# Fitting an antibody Fv to a charged and hydrophobic site on a DUF3301 protein

Covering a hydrophobic surface usually favors binding, while covering a charge costs energy unless new polar partners replace the displaced water. This site, on a DUF3301 domain-containing protein from Methylococcales, posed both problems at once. A helix and nearby loops presented an arginine and a glutamate among methionine, leucine and isoleucine side chains.

Target sequence: MFNNIVSISLLLLFYWYWQAAQTAKMLALHATKSRCMALELLMLDEYVALSGMGLKRNAAGKWQVCRCYTFEFASIGDERYNGVCTVLGDRVLSITMQPYRIE

Starting Fv: VH: QVQLVQSGAEVKKPGASVKLSCKASGYTFTSYSMNWVRQAPGQGLEWIGRILIRYGLSSYAQKFQGRATLTADESTSTAYMELSSLRSEDTAVYFCARSKDRRSPRGLYYWGQGTLVTVSS VL: DIQMTQSPSSLSASVGDRVTITCRASQSIEDDLNWYQQKPGKAPKLLIYAADKLESGVPSRFSGSGSGTDFTLTISSLQPEDFATYYCQQYFADPLTFGQGTKVEIK

Predicted structure:
């Protein structure tokens, strides 16, 4: 009885962790694409890659998982540029972009 | 000199579709996105979507996703907006609009004259 | 999506008055905010971009301020040609969103 409860609890915790990670990645992808479109930039491959994790306090003072995602975009030429989308818990904190050429 | 000339007024019945045009001149058509904004009588401005003409990529407001389709014809420098399943609340003036320059894709500076679409039974 | 809340929805003022219109975003949009003026039967006219930068040909009585989520448009001395509807609009991320508008009327 006790060992089954511990096993089920660990599986539920792993599932919730996995779901939070997938949610964060989808948020980063959506926010990054939306930002690129607003800047009239092409988001390459429509893909974000996890590049870092940590813990940060949100505005309410609660600790939350902080995930950094890298992405690539193009302006008018053939050059690929890099950017980083930072997600804290279930919110996008920031999107920073490498300086890029327009002409 | 940049100019956006839109097609004429349309009267449609509920359930129909409308396809509006916006002919651009005075600039390199593929270098800028084209935005579509509508305004119902006595109401505020509502962004419908944009098309990145160089890439053929479009972005839509959620309200219009699945009903609005933005296209462009590079050979005639004309952007199109098609809205399907029309309802009376789609009665509005529809504008096409473009940013001032590519160095700063800031606000919509160049506007077409607007096209009135009336949806009534 | 980023919600833009504009206040007041209308106001009455006299020529020479100082008018202030506010706009609040549901999340930070940095300084990616435009202000437009629209007169009846006409397309909107861009007044201010990047929250505080005056578009060319716009009179200096117009000014913008703010960053993050809270923004203001100020008309220092209202003129007869300034009676119009004013809109804020964020351009930080698609979908672009407008405030509901502020109608400035003659008292």
């Amino acid at each position: 009885m006790f060992n089954n409860i511990v096993s089920i609890s660990l599986l539920l915790l792993f599932y919730w962790y996995w779901q939070a990670a997938q949610t964060a990645k989808m948020l980063a992808l959506h926010a990054t694409k939306s930002r690129c479109m607003a800047l009239e930039l092409l988001m390459l491959d429509e893909y974000v890659a996890l590049s870092g994790m940590g813990l940060k306090r949100n505005a309410a003072g609660k600790w939350q998982v902080c995930r950094c995602y890298t992405f690539e975009f193009a302006s008018i030429g053939d050059e690929r540029y890099n950017g980083v989308c930072t997600v804290l818990g279930d919110r996008v904190l920031s999107i920073t972009m490498q300086p890029y050429r327009i002409e | 000199q940049v100019q956006l000339v839109q097609s004429g007024a349309e009267v449609k019945k509920p359930g129909a579709s409308v396809k509006l045009s916006c002919k651009a001149s005075g600039y390199t058509f593929t270098s800028y996105s084209m935005n579509w904004v509508r305004q119902a009588p006595g109401q505020g401005l509502e962004w419908i979507g944009r098309i990145l003409i160089r890439y053929g990529l479009s972005s839509y407001a959620q309200k219009f996703q699945g009903r609005a389709t933005l296209t462009a014809d590079e050979s005639t420098s004309t952007a199109y907006m098609e809205l399907s399943s029309l309802r009376s609340e789609d009665t509005a003036v529809y504008f096409c609009a473009r940013s001032k320059d590519r160095r700063s894709p800031r606000g919509l500076y160049y506007w077409g004259q607007g096209t009135l679409v009336t949806v009534s039974s | 999506d980023i919600q833009m809340t504009q206040s007041p929805s209308s106001l009455s003022a006299s020529v020479g008055d100082r008018v202030t219109i506010t706009c609040r975003a549901s999340q930070s949009i940095e300084d990616d905010l435009n202000w437009y003026q629209q007169k009846p039967g006409k397309a909107p006219k861009l007044l201010i971009y990047a929250a505080d930068k005056l578009e060319s040909g716009v009179p200096s009585r117009f000014s913008g301020s703010g960053s993050g989520t809270d923004f203001t448009l100020t008309i220092s001395s209202l003129q007869p040609e300034d009676f119009a509807t004013y809109y804020c609009q964020q351009y930080f991320a698609d979908p672009l969103t407008f405030g509901q508008g502020t109608k400035v009327e003659i008292k």

All structures and binding outcomes here were computed, and experiments might show otherwise. Binder residues carry the prefix VH or VL, and unprefixed residues belong to the target. Numbering runs sequentially along each chain, following no antibody scheme.

In the starting model, VH Ser33 hydrogen-bonded to Glu40, while VH Arg50 and VH Arg102 formed salt bridges with it. VL Glu30 and VL Asp32 paired with Arg35, and VL Asp94 lay against Ser34, Met37 and Ala38. Each trial was built on and compared with the template, meaning the best design up to that point.

## Trial 1: VH R54Y and VL D32N

VH R54Y with VL D32N left predicted affinity about level, so the starting design remained the template. VH Tyr54 packed against Ile76, which the arginine had only grazed. Neutral VL Asn32 gave up the salt bridge to Arg35, and the bridges from VL Glu30 to Arg35 and VH Arg102 to Glu40 also disappeared. Better packing may have offset the lost charge pairs, or neither may have mattered much.

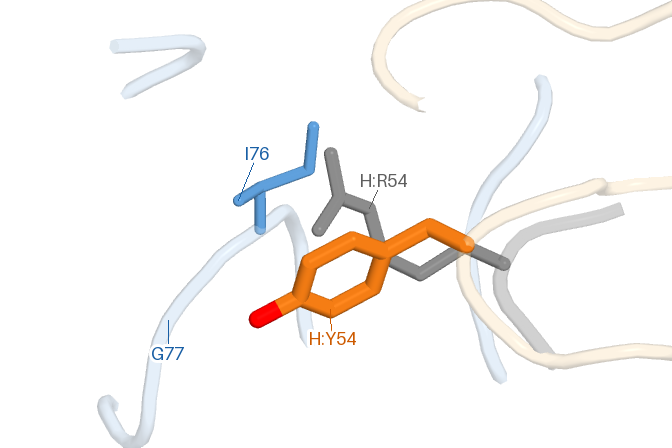
VH R54Y is shown near target Ile76 and Gly77, with the old side chain gray, the new one orange and target residues blue. Each close-up shows one of several predicted models, with close polar atoms joined by dashes; a bond that most other predictions lack is treated as absent in the text.

## Trial 2: VH L52F/R102N and VL F92W/D94L

With VH L52F/R102N and VL F92W/D94L, predicted affinity fell sharply. All four original residues had touched the target: VH Leu52 at Met37 and Glu40, VH Arg102 at Glu40 and Ile76, VL Phe92 at Arg35, and VL Asp94 along the helix. The variant could not be placed reliably, so the loss could not be traced to a particular contact.

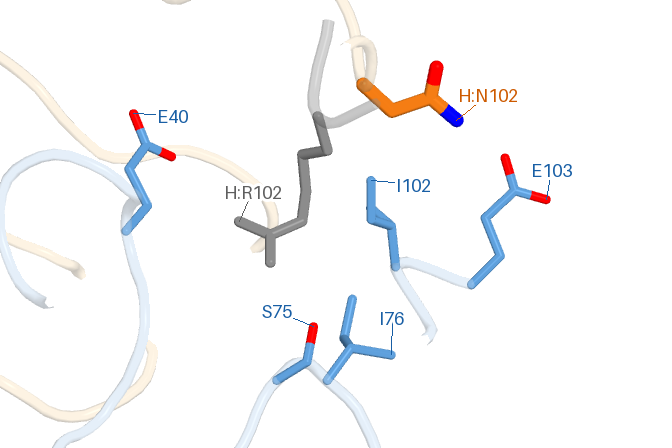
VH R102N is overlaid on the template's pose, near target Glu40, Ser75, Ile76 and Ile102.

## Trial 3: VH S104P and VL F92Y

The variant carrying VH S104P and VL F92Y outperformed the template in silico and replaced it. VL Tyr92 kept the phenylalanine's packing and backbone hydrogen bond with Arg35. VH Pro104 brushed Leu39, whereas the serine had made no lasting contact. VH Arg103 gained packing on Ile76, although VH Ser33 lost part of its hold on Glu40. Proline restricts the backbone and may have steadied CDR-H3, but the contacts offered no clear explanation, and neither mutation was tested alone.

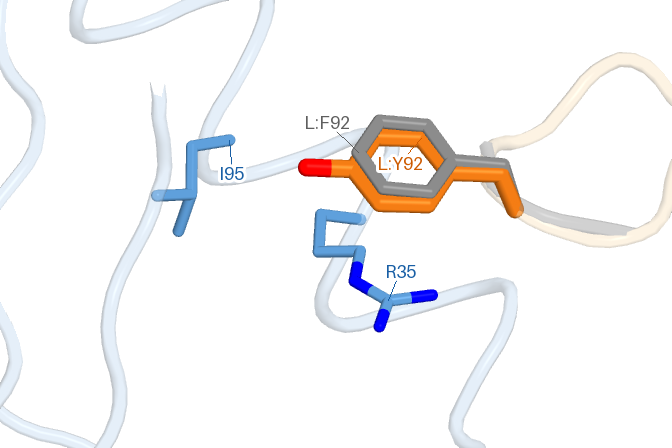
VL F92Y is shown with target Arg35 and Ile95.

## Trial 4: VH S33D and VL Y91W

Computed binding went down steeply with VH S33D and VL Y91W. VH Ser33 had hydrogen-bonded to Glu40; aspartate instead set a negative charge beside that carboxylate, and the salt bridge from VH Arg50 was lost. VL Trp91 gained a hydrogen bond to the Ala38 backbone, where tyrosine had made only glancing contact. Repulsion at Glu40 was a plausible cause, though the bulkier tryptophan may have contributed.

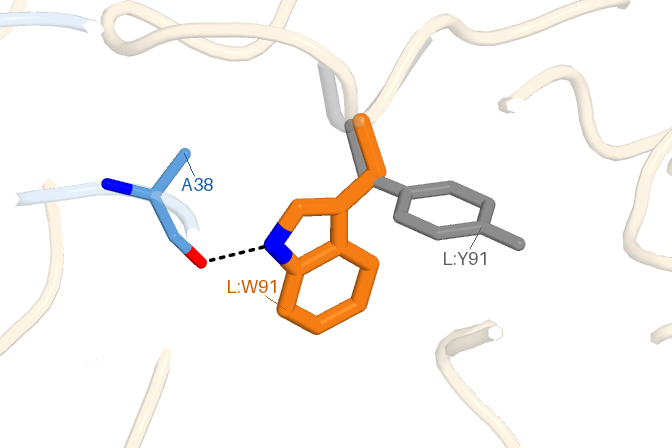
VL Y91W is shown beside target Ala38.

## Trial 5: VH R54Y/Y55F/L57A and VL D32N

Predicted affinity rose with VH R54Y/Y55F/L57A and VL D32N, and all four were carried forward. VH Tyr55 had packed on Leu42, and phenylalanine, which lacks the hydroxyl, extended that contact to Ala74 and Ser75. VH Tyr54 newly rested on Ile76 and hydrogen-bonded to the Gly77 backbone, while VH Ala57 stayed peripheral like the leucine before it. Arg35 again lost its salt bridges.

VH R54Y and VL D32N had together been neutral in trial 1. That pointed toward VH Y55F/L57A, perhaps through closer nonpolar packing, although the template had changed in between.

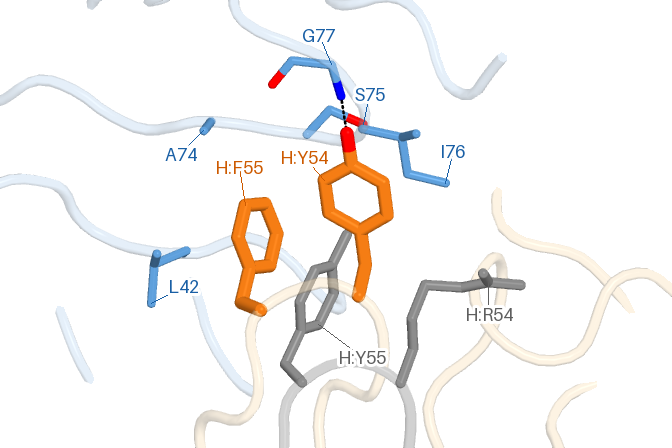
VH R54Y/Y55F is shown with target Leu42, Ala74, Ser75, Ile76 and Gly77.

## Trial 6: VH S31N/Y54G and VL Y91G

VH S31N/Y54G with VL Y91G was predicted to boost binding and became the template. VH Gly54 gave up the tyrosine's contacts with Ile76 and Gly77, while VH Asn31 and VL Gly91 only skimmed the target, as their predecessors had. Elsewhere, VH Leu52 reached Leu42, VH Arg102 traded packing on Ile76 for a hydrogen bond to Ser75, and VH Arg50 lost its bridge to Glu40. Removing two large rings may have let neighboring residues settle, but contacts at the mutated positions did not explain the gain.

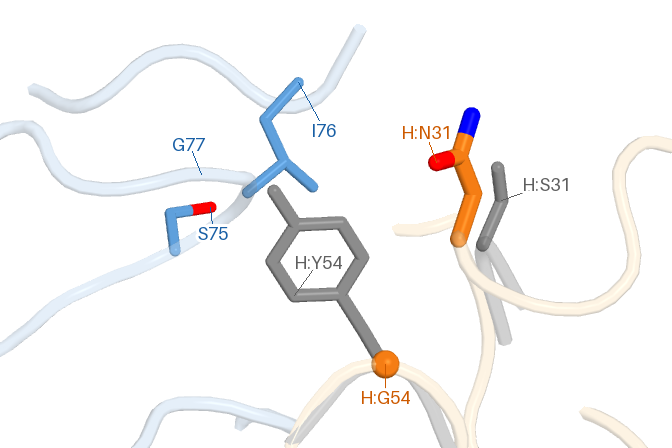
VH S31N/Y54G is shown near target Ser75, Ile76 and Gly77.

## Trial 7: VH Y32H and VL Y92E/D94M

Combining VH Y32H with VL Y92E/D94M greatly decreased predicted affinity. VL Glu92 lost the tyrosine's packing and backbone hydrogen bond with Arg35 and formed no salt bridge in return. VL Met94 still touched Met37 and Ala38 but lacked the hydrogen bonds to Ser34. Since VH position 32 had little contact before or after, a loosened grip on the helix seemed the likelier cause.

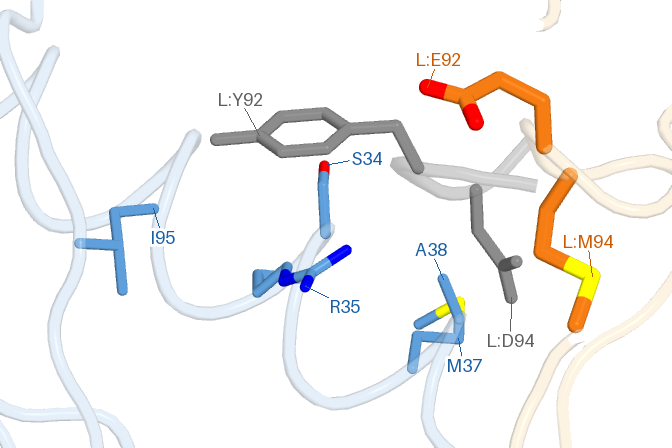
VL Y92E/D94M is shown with target Ser34, Arg35, Met37 and Ala38.

## Trial 8: VH F55R/A57G and VL G91R/D94G

The VH F55R/A57G and VL G91R/D94G variant underperformed in silico by a wide margin. Its pose shifted, VH Arg55 lost the ring's packing on Leu42, Ala74 and Ser75, and VH Gly57 was out of steady contact. VL Gly94 kept the backbone bonds to Ser34 but had no side chain to lay against Met37 and Ala38. VL Arg91 gained a hydrogen bond to the Ala38 backbone, apparently too little to offset the lost packing.

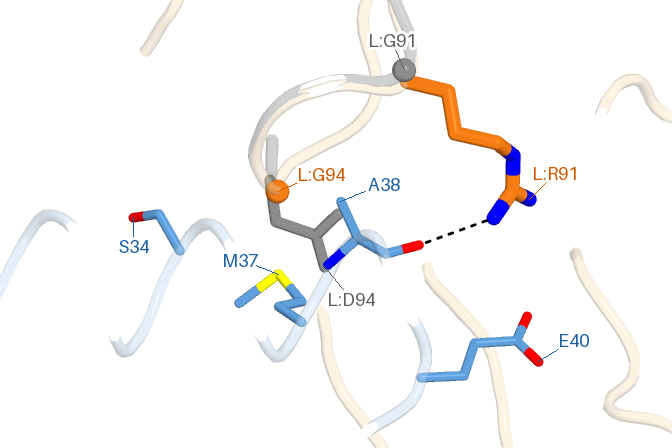
VL G91R/D94G is shown with target Ser34, Met37, Ala38 and Glu40.

## Trial 9: VH Y32R/L52I/F55K and VL G91R

VH Y32R/L52I/F55K with VL G91R was predicted to diminish binding severely. Both VH Ile52 and VH Lys55 lost packing on Leu42, and the lysine kept only a faint touch on Ser75. VL Arg91 again bonded to the Ala38 backbone but brought positive charge close to Arg35, while VH Arg32 found no stable partner. Uncovered hydrophobic surface and charge repulsion could each have contributed.

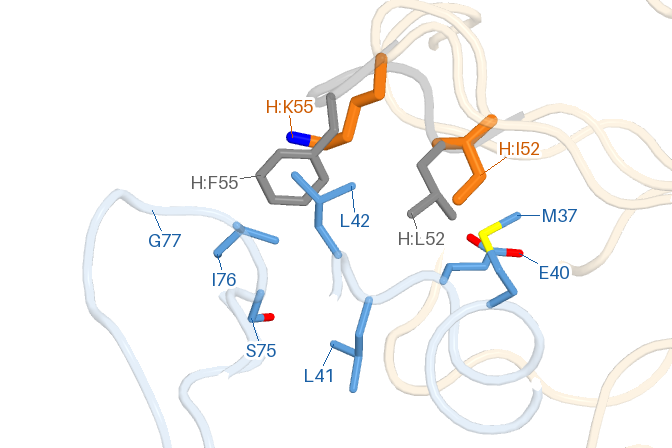
VH L52I/F55K is shown with target residues including Met37, Glu40, Leu42 and Ser75.

## Trial 10: VH S58A and VL D94M

Predicted affinity fell a long way with VH S58A and VL D94M. The contacts did not account for this: VH position 58 grazed Met37 either way, and VL Met94 kept the aspartate's backbone bonds and packing while adding contact with Ser34. Nearby, VL Ala93 lost its packing on Ser34. Every replacement of VL Asp94 so far had accompanied a large loss, suggesting that the aspartate mattered beyond its direct contacts, possibly by shaping CDR-L3.

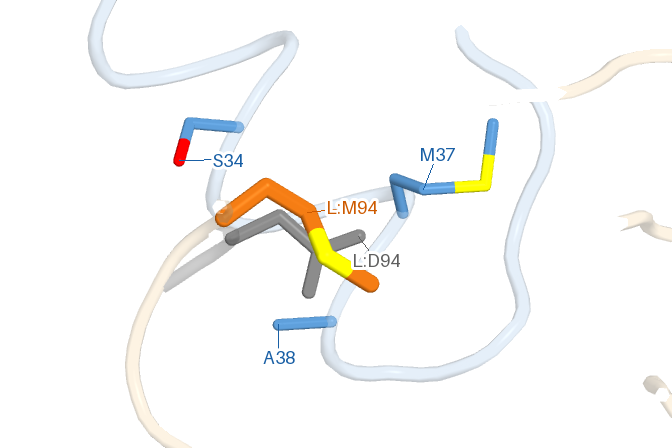
VL D94M is shown beside target Ser34, Met37 and Ala38.

## Trial 11: VH S33K and VL G91H/Y92E

With VH S33K and VL G91H/Y92E, computed binding went far down, and no dependable pose emerged. In the template, VH Ser33 had fitted closely against Glu40 and VL Tyr92 against Arg35. Both replacements offered a complementary charge, but lysine may have been too long for the space, and glutamate lacked the ring's flat packing surface. The effect of VL His91 could not be separated from theirs.

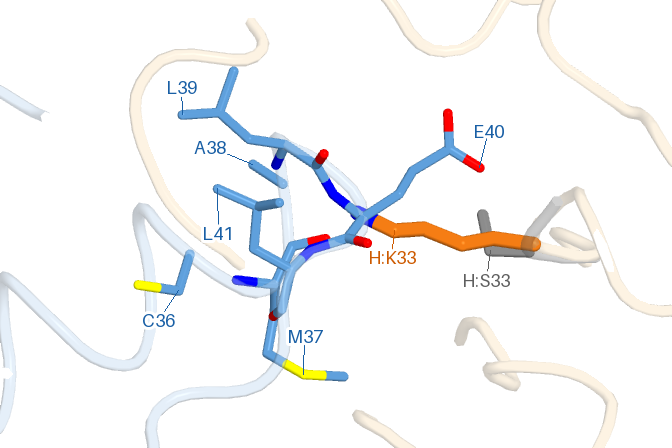
VH S33K is overlaid on the template's pose, beside target Cys36 through Leu41.

## Trial 12: VH R102H and VL N32Q/L96W

VH R102H with VL N32Q/L96W produced a large decrease in predicted affinity. VH His102 packed on Ile76 and Ile102 but lost the arginine's hydrogen bonds to Ser75 and the Glu40 backbone. VL Trp96 packed on and hydrogen-bonded to Ala38, which leucine had scarcely reached, while VH Arg50 lost its packing there and on Met37. VL Gln32 stayed marginal. Histidine's shorter reach or crowding by tryptophan may have been responsible, and new salt bridges to Glu40 and Arg35 did not rescue the variant.

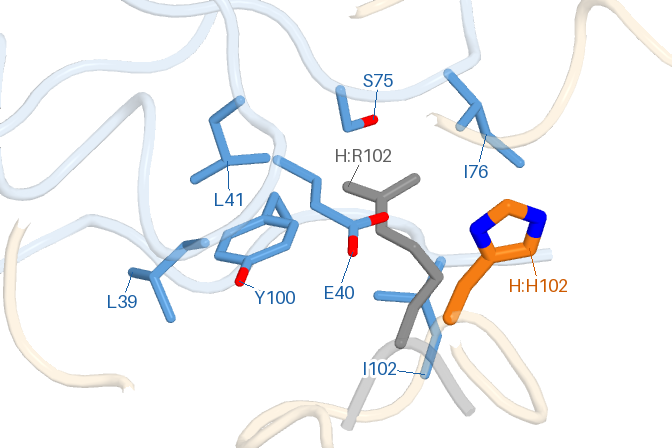
VH R102H is shown with target residues including Glu40, Ser75, Ile76 and Ile102.

## Trial 13: VH L52S and VL A93Y

The pairing of VH L52S and VL A93Y underperformed the template in silico. VL Tyr93 spread across Ala31, Ser34, Arg35 and Ile95, where alanine had met only Ser34. VH Ser52, however, lost the leucine's packing on Met37, Glu40 and Leu42. That central hydrophobic contact may have been worth more than the added surface, though the tyrosine was not shown to be helpful by itself.

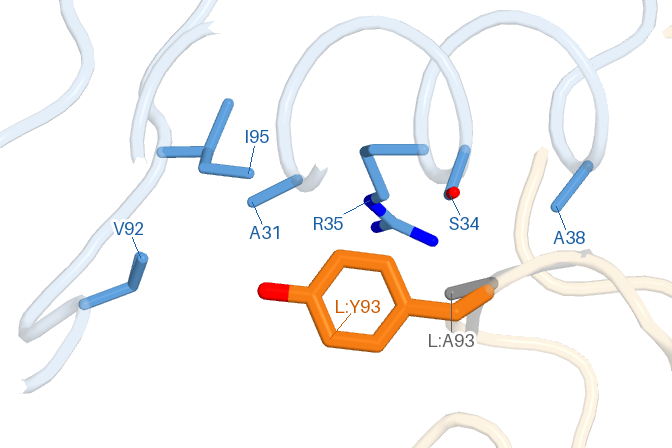
VL A93Y is shown with target residues including Ala31, Ser34, Arg35 and Ile95.

## Trial 14: VH S33G/S58T/S99L

Computed binding was essentially unchanged by VH S33G/S58T/S99L, and the template was kept. The side-chain hydrogen bonds from VH Ser33 and VH Ser99 to Glu40 disappeared. However, VH Gly33 retained the backbone bond, VH Leu99 packed on the glutamate, and VH Arg50 regained its salt bridge. VH Thr58 remained at the edge of Met37. Glu40 thus appeared to tolerate an exchange of polar partners.

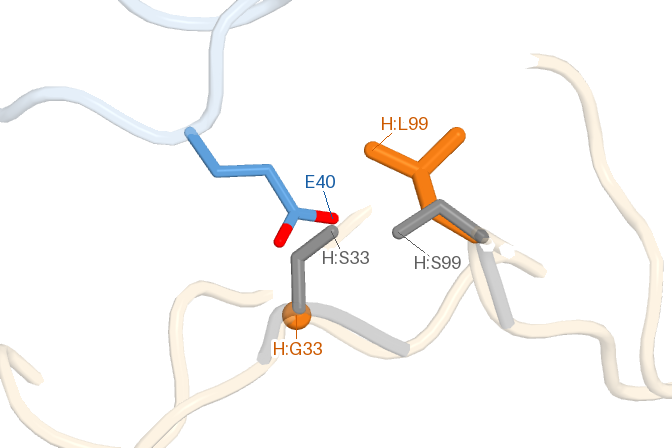
VH S33G/S99L is shown around target Glu40.

## Trial 15: VH S33I/F55H and VL N32P/L96P

Predicted affinity decreased heavily with VH S33I/F55H and VL N32P/L96P, and the modelled pose was too uncertain to read. Branched isoleucine may have crowded Glu40 where serine had bonded to it, and histidine offered Leu42 a more polar ring than phenylalanine. The prolines replaced residues with little target contact but could have distorted their loops.

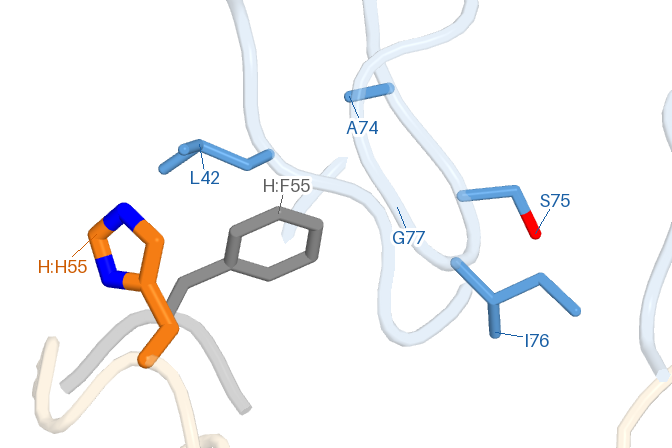
VH F55H is overlaid on the template's pose, near target Leu42 and Ala74 through Gly77.

## Trial 16: VH S58I/P104F and VL D94F

VH S58I/P104F with VL D94F was predicted to diminish binding greatly. Each mutation added hydrophobic bulk, replacing VH Ser58 near Met37, VH Pro104 on Leu39 and VL Asp94 on the helix. Without a trustworthy pose the cause stayed open, though the result matched the other trials that removed this aspartate.

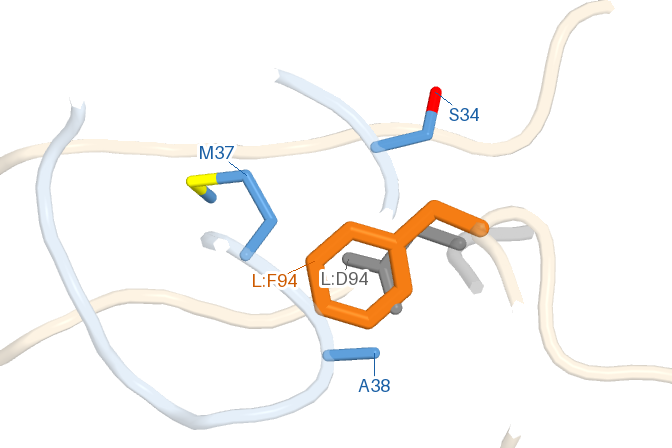
VL D94F is overlaid on the template's pose, beside target Ser34, Met37 and Ala38.

## The resulting design

The best design was the template from trial 6, which far outperformed the starting Fv in silico and had a confidently predicted interface. Relative to the start, it carried VH S31N/R54G/Y55F/L57A/S104P and VL D32N/Y91G/F92Y.

Final Fv: VH: QVQLVQSGAEVKKPGASVKLSCKASGYTFTNYSMNWVRQAPGQGLEWIGRILIGFGASSYAQKFQGRATLTADESTSTAYMELSSLRSEDTAVYFCARSKDRRPPRGLYYWGQGTLVTVSS VL: DIQMTQSPSSLSASVGDRVTITCRASQSIEDNLNWYQQKPGKAPKLLIYAADKLESGVPSRFSGSGSGTDFTLTISSLQPEDFATYYCQQGYADPLTFGQGTKVEIK

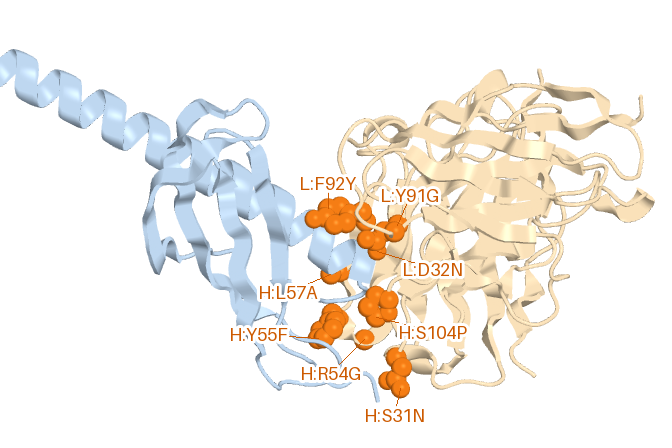
The final complex is shown with the target pale blue, the binder pale orange and side chains that differ from the start as orange spheres.

## What this target wants from a binder

Because mutations always came in groups, preferences at single positions are inferences.

On the hydrophobic surface formed by Met37, Leu42 and Ala74, the predictions favored leucine at VH 52 and phenylalanine at VH 55, with small residues accepted at VH 54 and VH 57. Around Glu40, they favored a small, uncharged residue at VH 33, either serine or glycine. The favored CDR-H3 had a long hydrogen-bond donor, VH Arg102, spanning Glu40 and Ser75, and VH Pro104 against Leu39.

Along the helix, the predictions favored keeping VL Asp94 against Ser34, Met37 and Ala38, with VH Arg50 also covering the latter two. They favored tyrosine or phenylalanine at VL 92 against Arg35, whose salt bridges appeared dispensable, and glycine sufficed at VL 91.

The predictions disfavored variants with an acidic or bulky residue at VH 33, a basic residue at VH 55, arginine or tryptophan at VL 91, glutamate at VL 92, or any tested replacement of VH Leu52, VH Arg102 or VL Asp94. Overall, they favored close packing and well-placed hydrogen bonds over additional charge pairs.